The target was a DUF952 domain-containing protein from Nitriliruptor.

Target sequence: MLVEQPVTPILHIAVATEWEAAGSSYAPPAFTEDGFVHCSAPHQIATVADARFAGREDLVVLTIDSTRLTAPVVWEDLADEGQQFPHVYGPIDRTAVLEARPYRPGPDGRFPRPL

Starting nanobody (VHH), numbered sequentially along the chain: QVQLVESGGGLVQVGGSLRLSCVVSGSIDIIYRMGWYRQAPGKRREMVADIAISGSTNYAGSVKGRFTISRDNAKKTSYLQMNNVKPEDTGVYYCRLPGPETYWGQGTQVTVSS

Predicted complex (target, then binder):
Amino acid sequence: MLVEQPVTPILHIAVATEWEAAGSSYAPPAFTEDGFVHCSAPHQIATVADARFAGREDLVVLTIDSTRLTAPVVWEDLADEGQQFPHVYGPIDRTAVLEARPYRPGPDGRFPRPL
Amino acid sequence: QVQLVESGGGLVQVGGSLRLSCVVSGSIDIIYRMGWYRQAPGKRREMVADIAISGSTNYAGSVKGRFTISRDNAKKTSYLQMNNVKPEDTGVYYCRLPGPETYWGQGTQVTVSS
């Protein structure tokens, strides 16, 4: 029996209806303006959610296996904030998405870490 | 096969204004983001401003309210309007296209004199 090293996934916060409407590949509306899909490491995503999606209850978090992506993943700090985020320079193939879970604030109004 | 050419650098007095331009040429259809960075002697290259194709902007705290980035998508050009310049704005200013292949210009010197 082989034990494979776990691959740390990258995460994306999507509007549930936009994710459900996507075909074989997904890109949020911002992709056409930014040229990449905004993603997060597991330790980054709750802070991103609190900052950008406060009070939203119509979201899903996508767990993405970056090794299945055909588009390049670039870890970069475009805003020079002192930390890098994974940016996917192309649409997300559904085959790279390991799961999509509803993602909403907890009772304190803050988003929990999903991983 | 993508070239970035900065222009507009030079000597400017404290409190003065200067406008930098970056023209992108070569085989590139869509420029999603354009950035300006600077490097003072002995310091790391730091972000100054960037602008998305949508017009959305981001600024370093040290230049916010004094510098304005803009772009002309038809000319594949970004501009950095530098107002109320300070001695700490002295450095080489670089244009950047981020992405899987990152492109940099060769830089243009800005020197703020008292």

All structures and effects on binding described here were computed, and none was measured.

## Candidate 1: P100->Y

Following P100->Y in CDR3, the binder was predicted to hold the target less tightly. The edit exchanged a rigid proline for a larger aromatic residue with a freer backbone. Neither version could be placed reliably on the target, so no contacts explained the difference. The starting design remained the parent sequence.

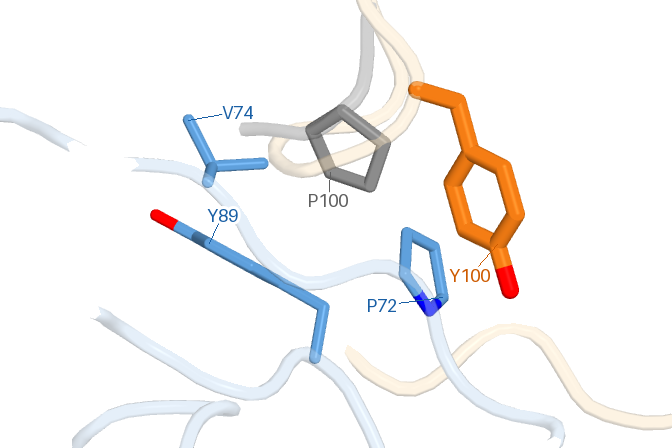
The binder edit P100->Y, with the old side chain in gray, the new one in orange and target residues P72, V74 and Y89 in blue. In every panel, a dashed line is a polar contact in that particular model; some don't hold up in repeat predictions, and the text doesn't count them.

## Candidate 2: R33->Y and I53->L

According to the prediction, R33->Y in CDR1 and I53->L in CDR2 together made the binder worse at holding the target. One edit removed a positive charge, and the other reshaped a hydrophobic side chain. The binding position was still uncertain, and the two effects could not be separated. Both edits were dropped.

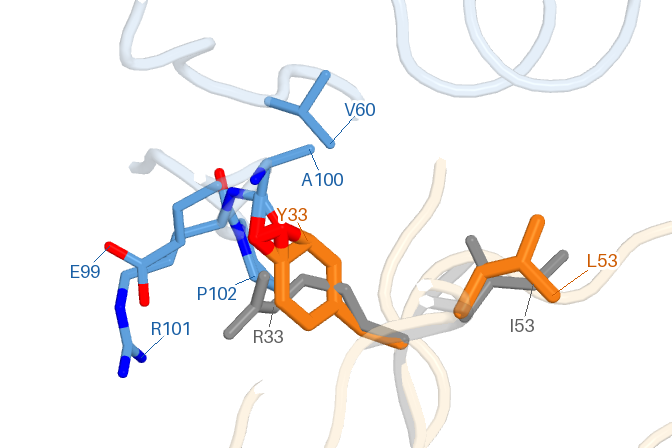
R33->Y and I53->L, with the old binder laid onto the new pose and target V60, E99, A100, R101 and P102 drawn.

## Candidate 3: T102->G

The computed consequence of T102->G in CDR3 was greatly strengthened binding. The binder now took up a well-defined position, although G102 itself made no lasting contact with the target. The benefit was therefore probably indirect: glycine allows backbone conformations that the branched threonine disfavors, and may have let CDR3 adopt a shape suited to the target. This candidate became the parent sequence.

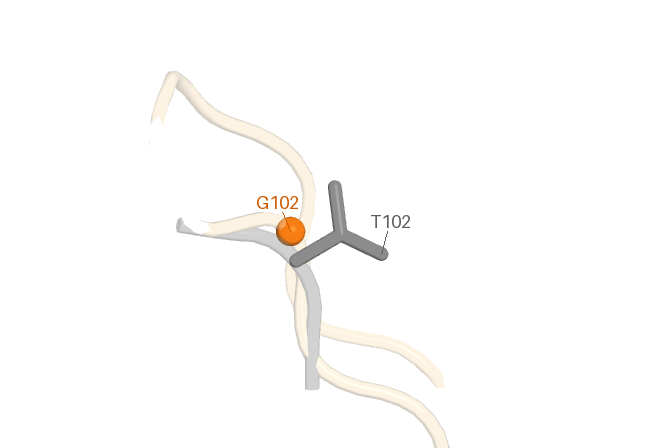
T102->G, with no target residue near enough to be drawn.

## Candidate 4: Y32->G

Y32->G in CDR1 amounted to a predicted setback. The tyrosine had rested against target T32, E33, D34 and G35, a helical stretch and the adjoining loop residue, whereas glycine only grazed E33, D34 and G35. Binder R33 and I53 gained main-chain hydrogen bonds with target D34 and E33, respectively, but binder M47 lost its packing against target D80. The new bonds apparently could not make up for the missing ring, and Y32 was retained.

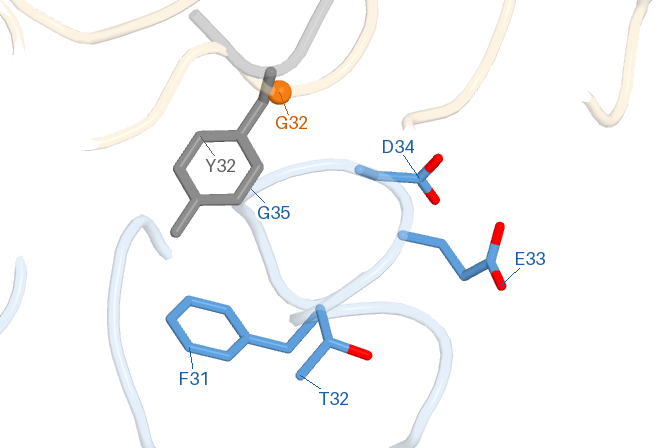
Y32->G beside target F31, T32, E33, D34 and G35.

## Candidate 5: A52->G

For A52->G in CDR2, the computed verdict was an improved binder. Position 52 only brushed target E33 before and after, but its neighbors engaged more closely. Binder I53 gained a backbone-to-backbone hydrogen bond with E33, and the backbones of binder G55 and S56 also bonded to that glutamate.

Removing the methyl group may have let CDR2 close around E33, since backbone NH groups are good partners for a carboxylate. The gain came despite the loss of a salt bridge between binder R44 and target D80. G52 joined G102 in the parent sequence.

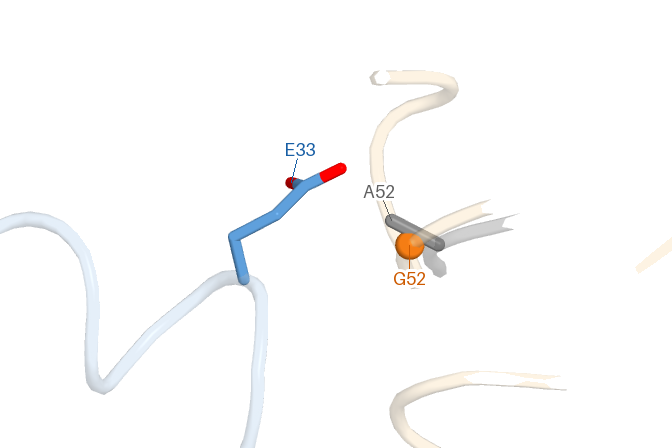
A52->G beside target E33.

## Candidate 6: R33->I

After R33->I in CDR1, the binder was expected to bind far less tightly. The arginine had lain against target D34 and formed a salt bridge with it. With isoleucine, no reliable binding arrangement remained. A short hydrophobic side chain offers an aspartate neither charge nor hydrogen bonds, which suggested that this pairing helped anchor the complex. The parent sequence kept R33.

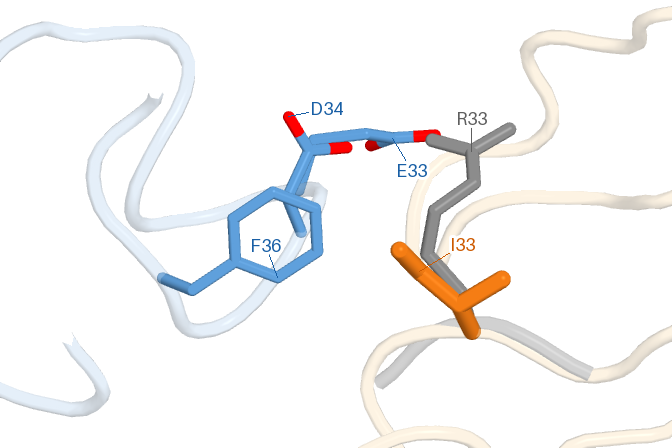
R33->I laid onto the earlier design's pose, with target E33, D34 and F36.

## Candidate 7: S54->D

In the prediction, S54->D in CDR2 made the binder much worse at holding the target. Serine had hydrogen-bonded to target E33 through both its backbone and its hydroxyl, while the aspartate variant had no settled position on the target. The likely cause was the replacement of a hydrogen-bond donor with a negative charge directly beside the glutamate. The edit was discarded.

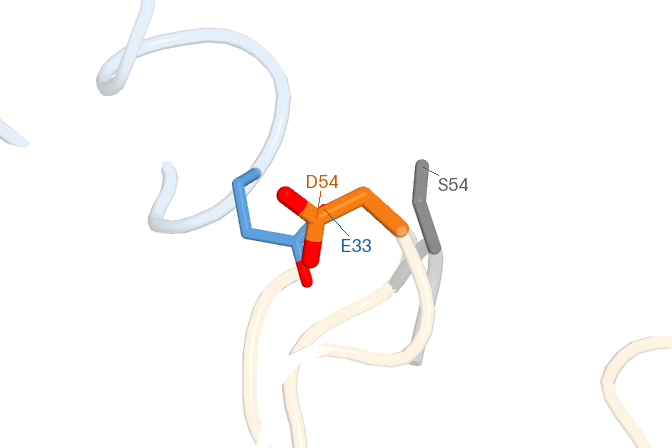
S54->D laid onto the earlier design's pose, with target E33.

## Candidate 8: R96->D

The modelled consequence of R96->D in CDR3 was severely weakened binding. Arginine had made only glancing contact with target E76 and L78, yet the variant could no longer be placed with confidence. Such light contact did not explain so large a loss. Charge reversal near the acidic target residues E76, D77 and D80 was one possible cause, and a change in CDR3 shape was another. R96 stayed.

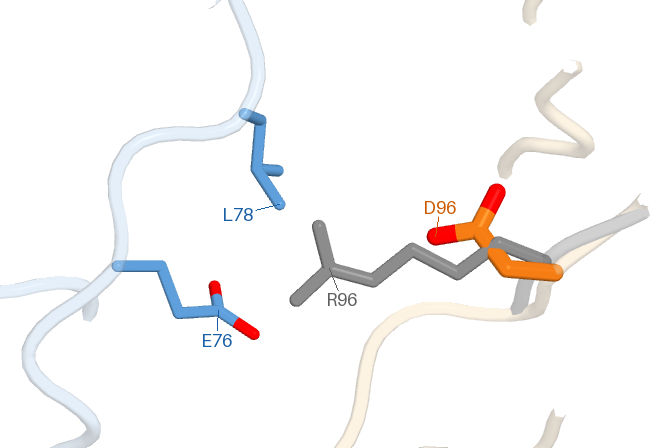
R96->D laid onto the earlier design's pose, with target E76 and L78.

## Candidate 9: I53->K and S54->L

Taken together, I53->K and S54->L in CDR2 were a predicted improvement. Lysine kept the packing and main-chain hydrogen bond that isoleucine had made with target E33, and added a bond from its backbone to that residue. Leucine gave up the serine hydroxyl's bond but kept the backbone bond to E33, and it lay against target T32 and E33. Elsewhere, binder R44 regained its salt bridge with target D80, while binder G99 lost a backbone hydrogen bond to target E76.

A positive charge near the acidic helix and broader packing against it could both have helped, but neither edit was tested alone. Both entered the parent sequence.

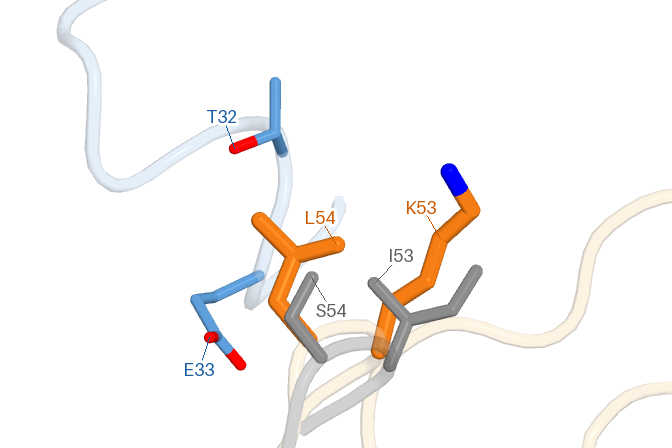
I53->K and S54->L beside target T32 and E33.

## Candidate 10: D29->P

Following D29->P in CDR1, the binder was predicted to bind about as tightly as the parent sequence. Neither residue made persistent contact with the target, which probably explained why removing a charge and stiffening the backbone mattered so little. The edit was not carried forward.

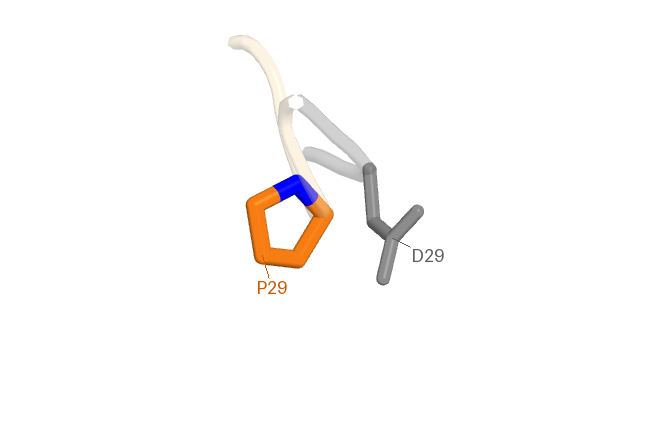
D29->P, with no target residue near enough to be drawn.

## Candidate 11: I31->V

According to the prediction, I31->V in CDR1 left the binder no better or worse at holding the target. Valine preserved the branched, hydrophobic character of isoleucine, and neither engaged the target consistently, despite sitting next to binder Y32. The parent sequence was unchanged.

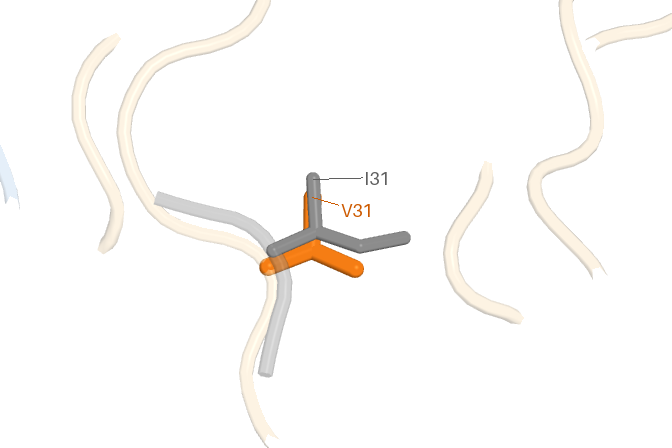
I31->V, with no target residue close enough to appear.

## Candidate 12: Y32->L and L54->R

The computed result of Y32->L in CDR1 with L54->R in CDR2 was greatly weakened binding. Tyrosine had covered target T32, D34 and G35, and binder L54 had covered target T32 and E33. With both replaced, the binding position became uncertain. Packing against the target helix had probably been disrupted, although the loss could not be assigned to either edit. Neither was kept.

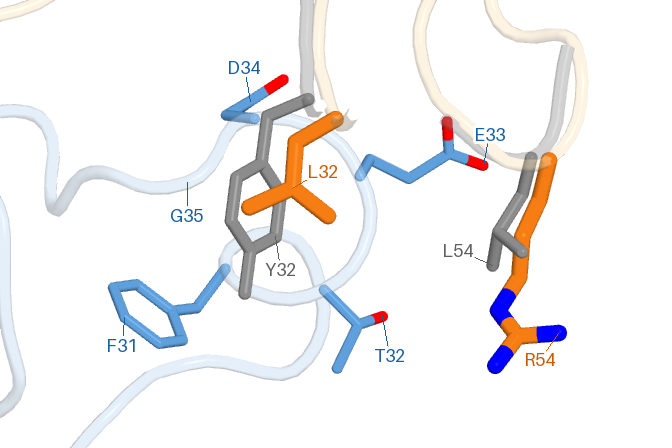
Y32->L and L54->R with target F31, T32, E33, D34 and G35.

## Candidate 13: G99->M

G99->M in CDR3 was a major predicted setback. The glycine backbone had hydrogen-bonded to target Y89, whereas the methionine variant found no dependable fit. A backbone lying so close to the target may have left no room for a side chain, or the loop may have needed a conformation accessible mainly to glycine. G99 was retained.

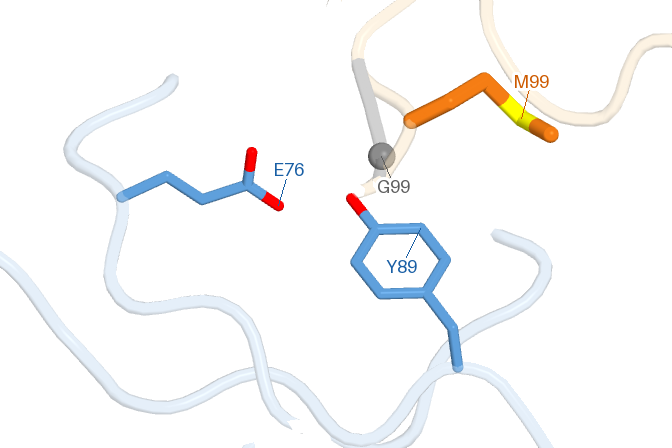
G99->M laid onto the earlier design's pose, with target E76 and Y89.

## Candidate 14: G55->D

The computed verdict on G55->D in CDR2 was a roughly equivalent binder. Both residues only skimmed target E33, so the new carboxylate could perhaps avoid the repulsion inferred at binder position 54. The salt bridge between binder R44 and target D80 disappeared without an evident net cost. The parent sequence kept G55.

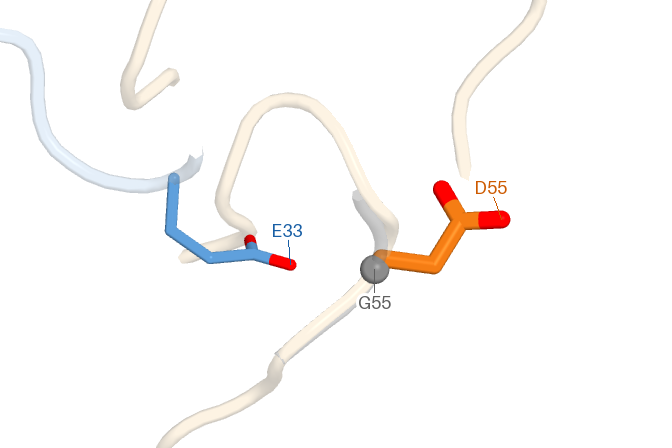
G55->D beside target E33.

## Candidate 15: G99->L

With G99->L in CDR3, the binder was expected to bind far less tightly. The parent sequence had reached target Y89 through the glycine backbone, but this variant could not be positioned reliably. Branched leucine thus fared like flexible methionine, supporting the inference that the site depended on glycine's small size or backbone freedom. The edit was dropped.

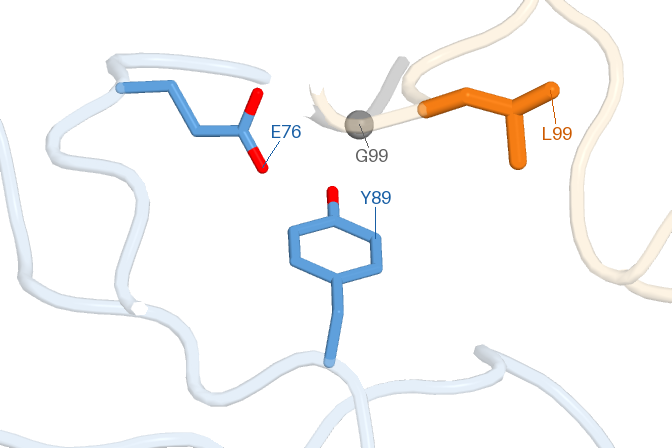
G99->L laid onto the earlier design's pose, with target E76 and Y89.

## Candidate 16: S56->D

As modelled, S56->D in CDR2 made the binder worse at holding the target. Aspartate preserved the serine's packing and backbone hydrogen bond with target E33, but binder M47 no longer rested against target D80. The preserved contacts now brought like charges together, which may have made them less favorable and shifted the binder. S56 stayed.

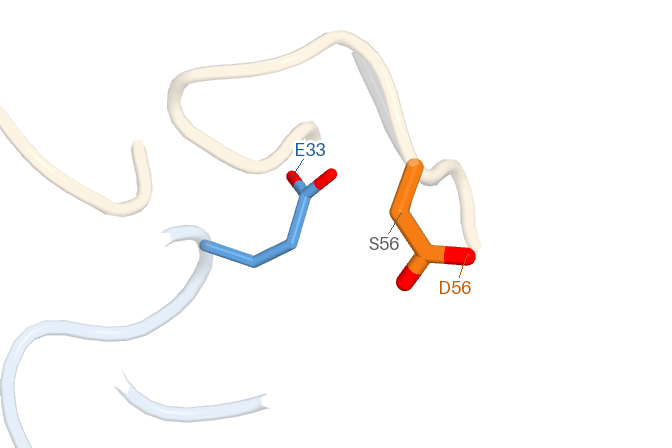
S56->D beside target E33.

## Candidate 17: Y32->V

The predicted consequence of Y32->V in CDR1 was much weaker binding. Valine still lay against target D34 and G35 but lost the tyrosine's packing with target T32. Binder K53 lost its packing and a backbone hydrogen bond to target E33, and binder M47 lost its packing with target D80, although binder G99 regained its bond to target E76.

These scattered changes suggested that tyrosine helped seat the whole binder. Size alone did not explain why valine cost more than glycine had, and the two were tested in different parent sequences. The edit was discarded.

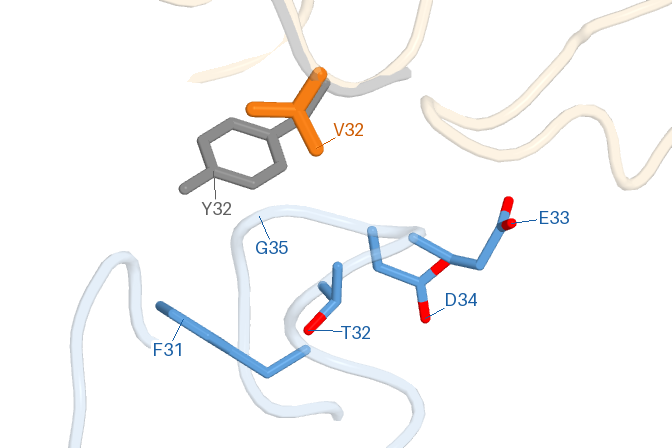
Y32->V beside target F31, T32, E33, D34 and G35.

## The final design and the target's preferences

The best design was candidate 9, which carried A52->G, I53->K, S54->L and T102->G. It had a confidently modelled interface and was predicted to bind far better than the starting nanobody.

Final sequence: QVQLVESGGGLVQVGGSLRLSCVVSGSIDIIYRMGWYRQAPGKRREMVADIGKLGSTNYAGSVKGRFTISRDNAKKTSYLQMNNVKPEDTGVYYCRLPGPEGYWGQGTQVTVSS

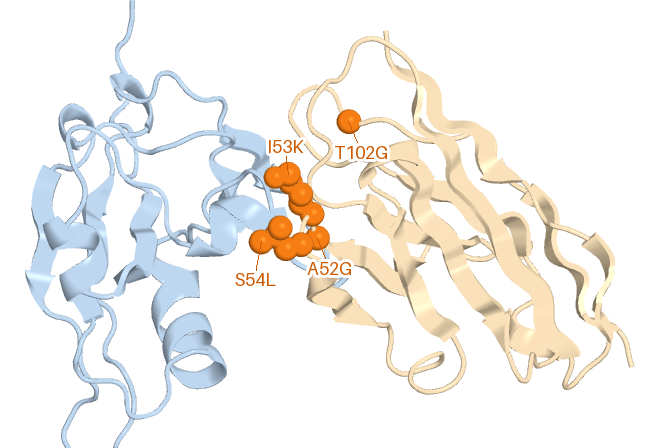
The whole final complex, with the target in pale blue, the binder in pale orange and side chains that differ from the start as orange spheres.

The predictions favored a binder that engaged two regions of the target. At the acidic helix, they favored tyrosine at binder position 32 for packing and arginine at 33 for a salt bridge with target D34. Binder K53, L54 and S56 held target E33 through packing and backbone hydrogen bonds, with the basic K53 and hydrophobic L54 supported only as a pair.

On the target's strands and loops, binder P98 lay against L78, the backbone of binder G99 bonded to Y89, and binder P100 covered P72, V74 and Y89. From the framework, Y37 bonded to the backbone of target L78, while M47 and R44 engaged target D80. Loss of M47 packing repeatedly accompanied weaker predicted binding, whereas the R44 salt bridge appeared dispensable. Glycine was favored at binder positions 52 and 102, probably for the loop shapes it allowed.

The predictions disfavored aspartate at binder positions 54, 56 and 96, all near target carboxylates, as well as bulky residues at 99 and the tested replacements of Y32 and R33. Overall, they favored aromatic packing, positive charge and backbone hydrogen-bond donors against this acidic surface, with glycine where the loops seemed to need room or flexibility.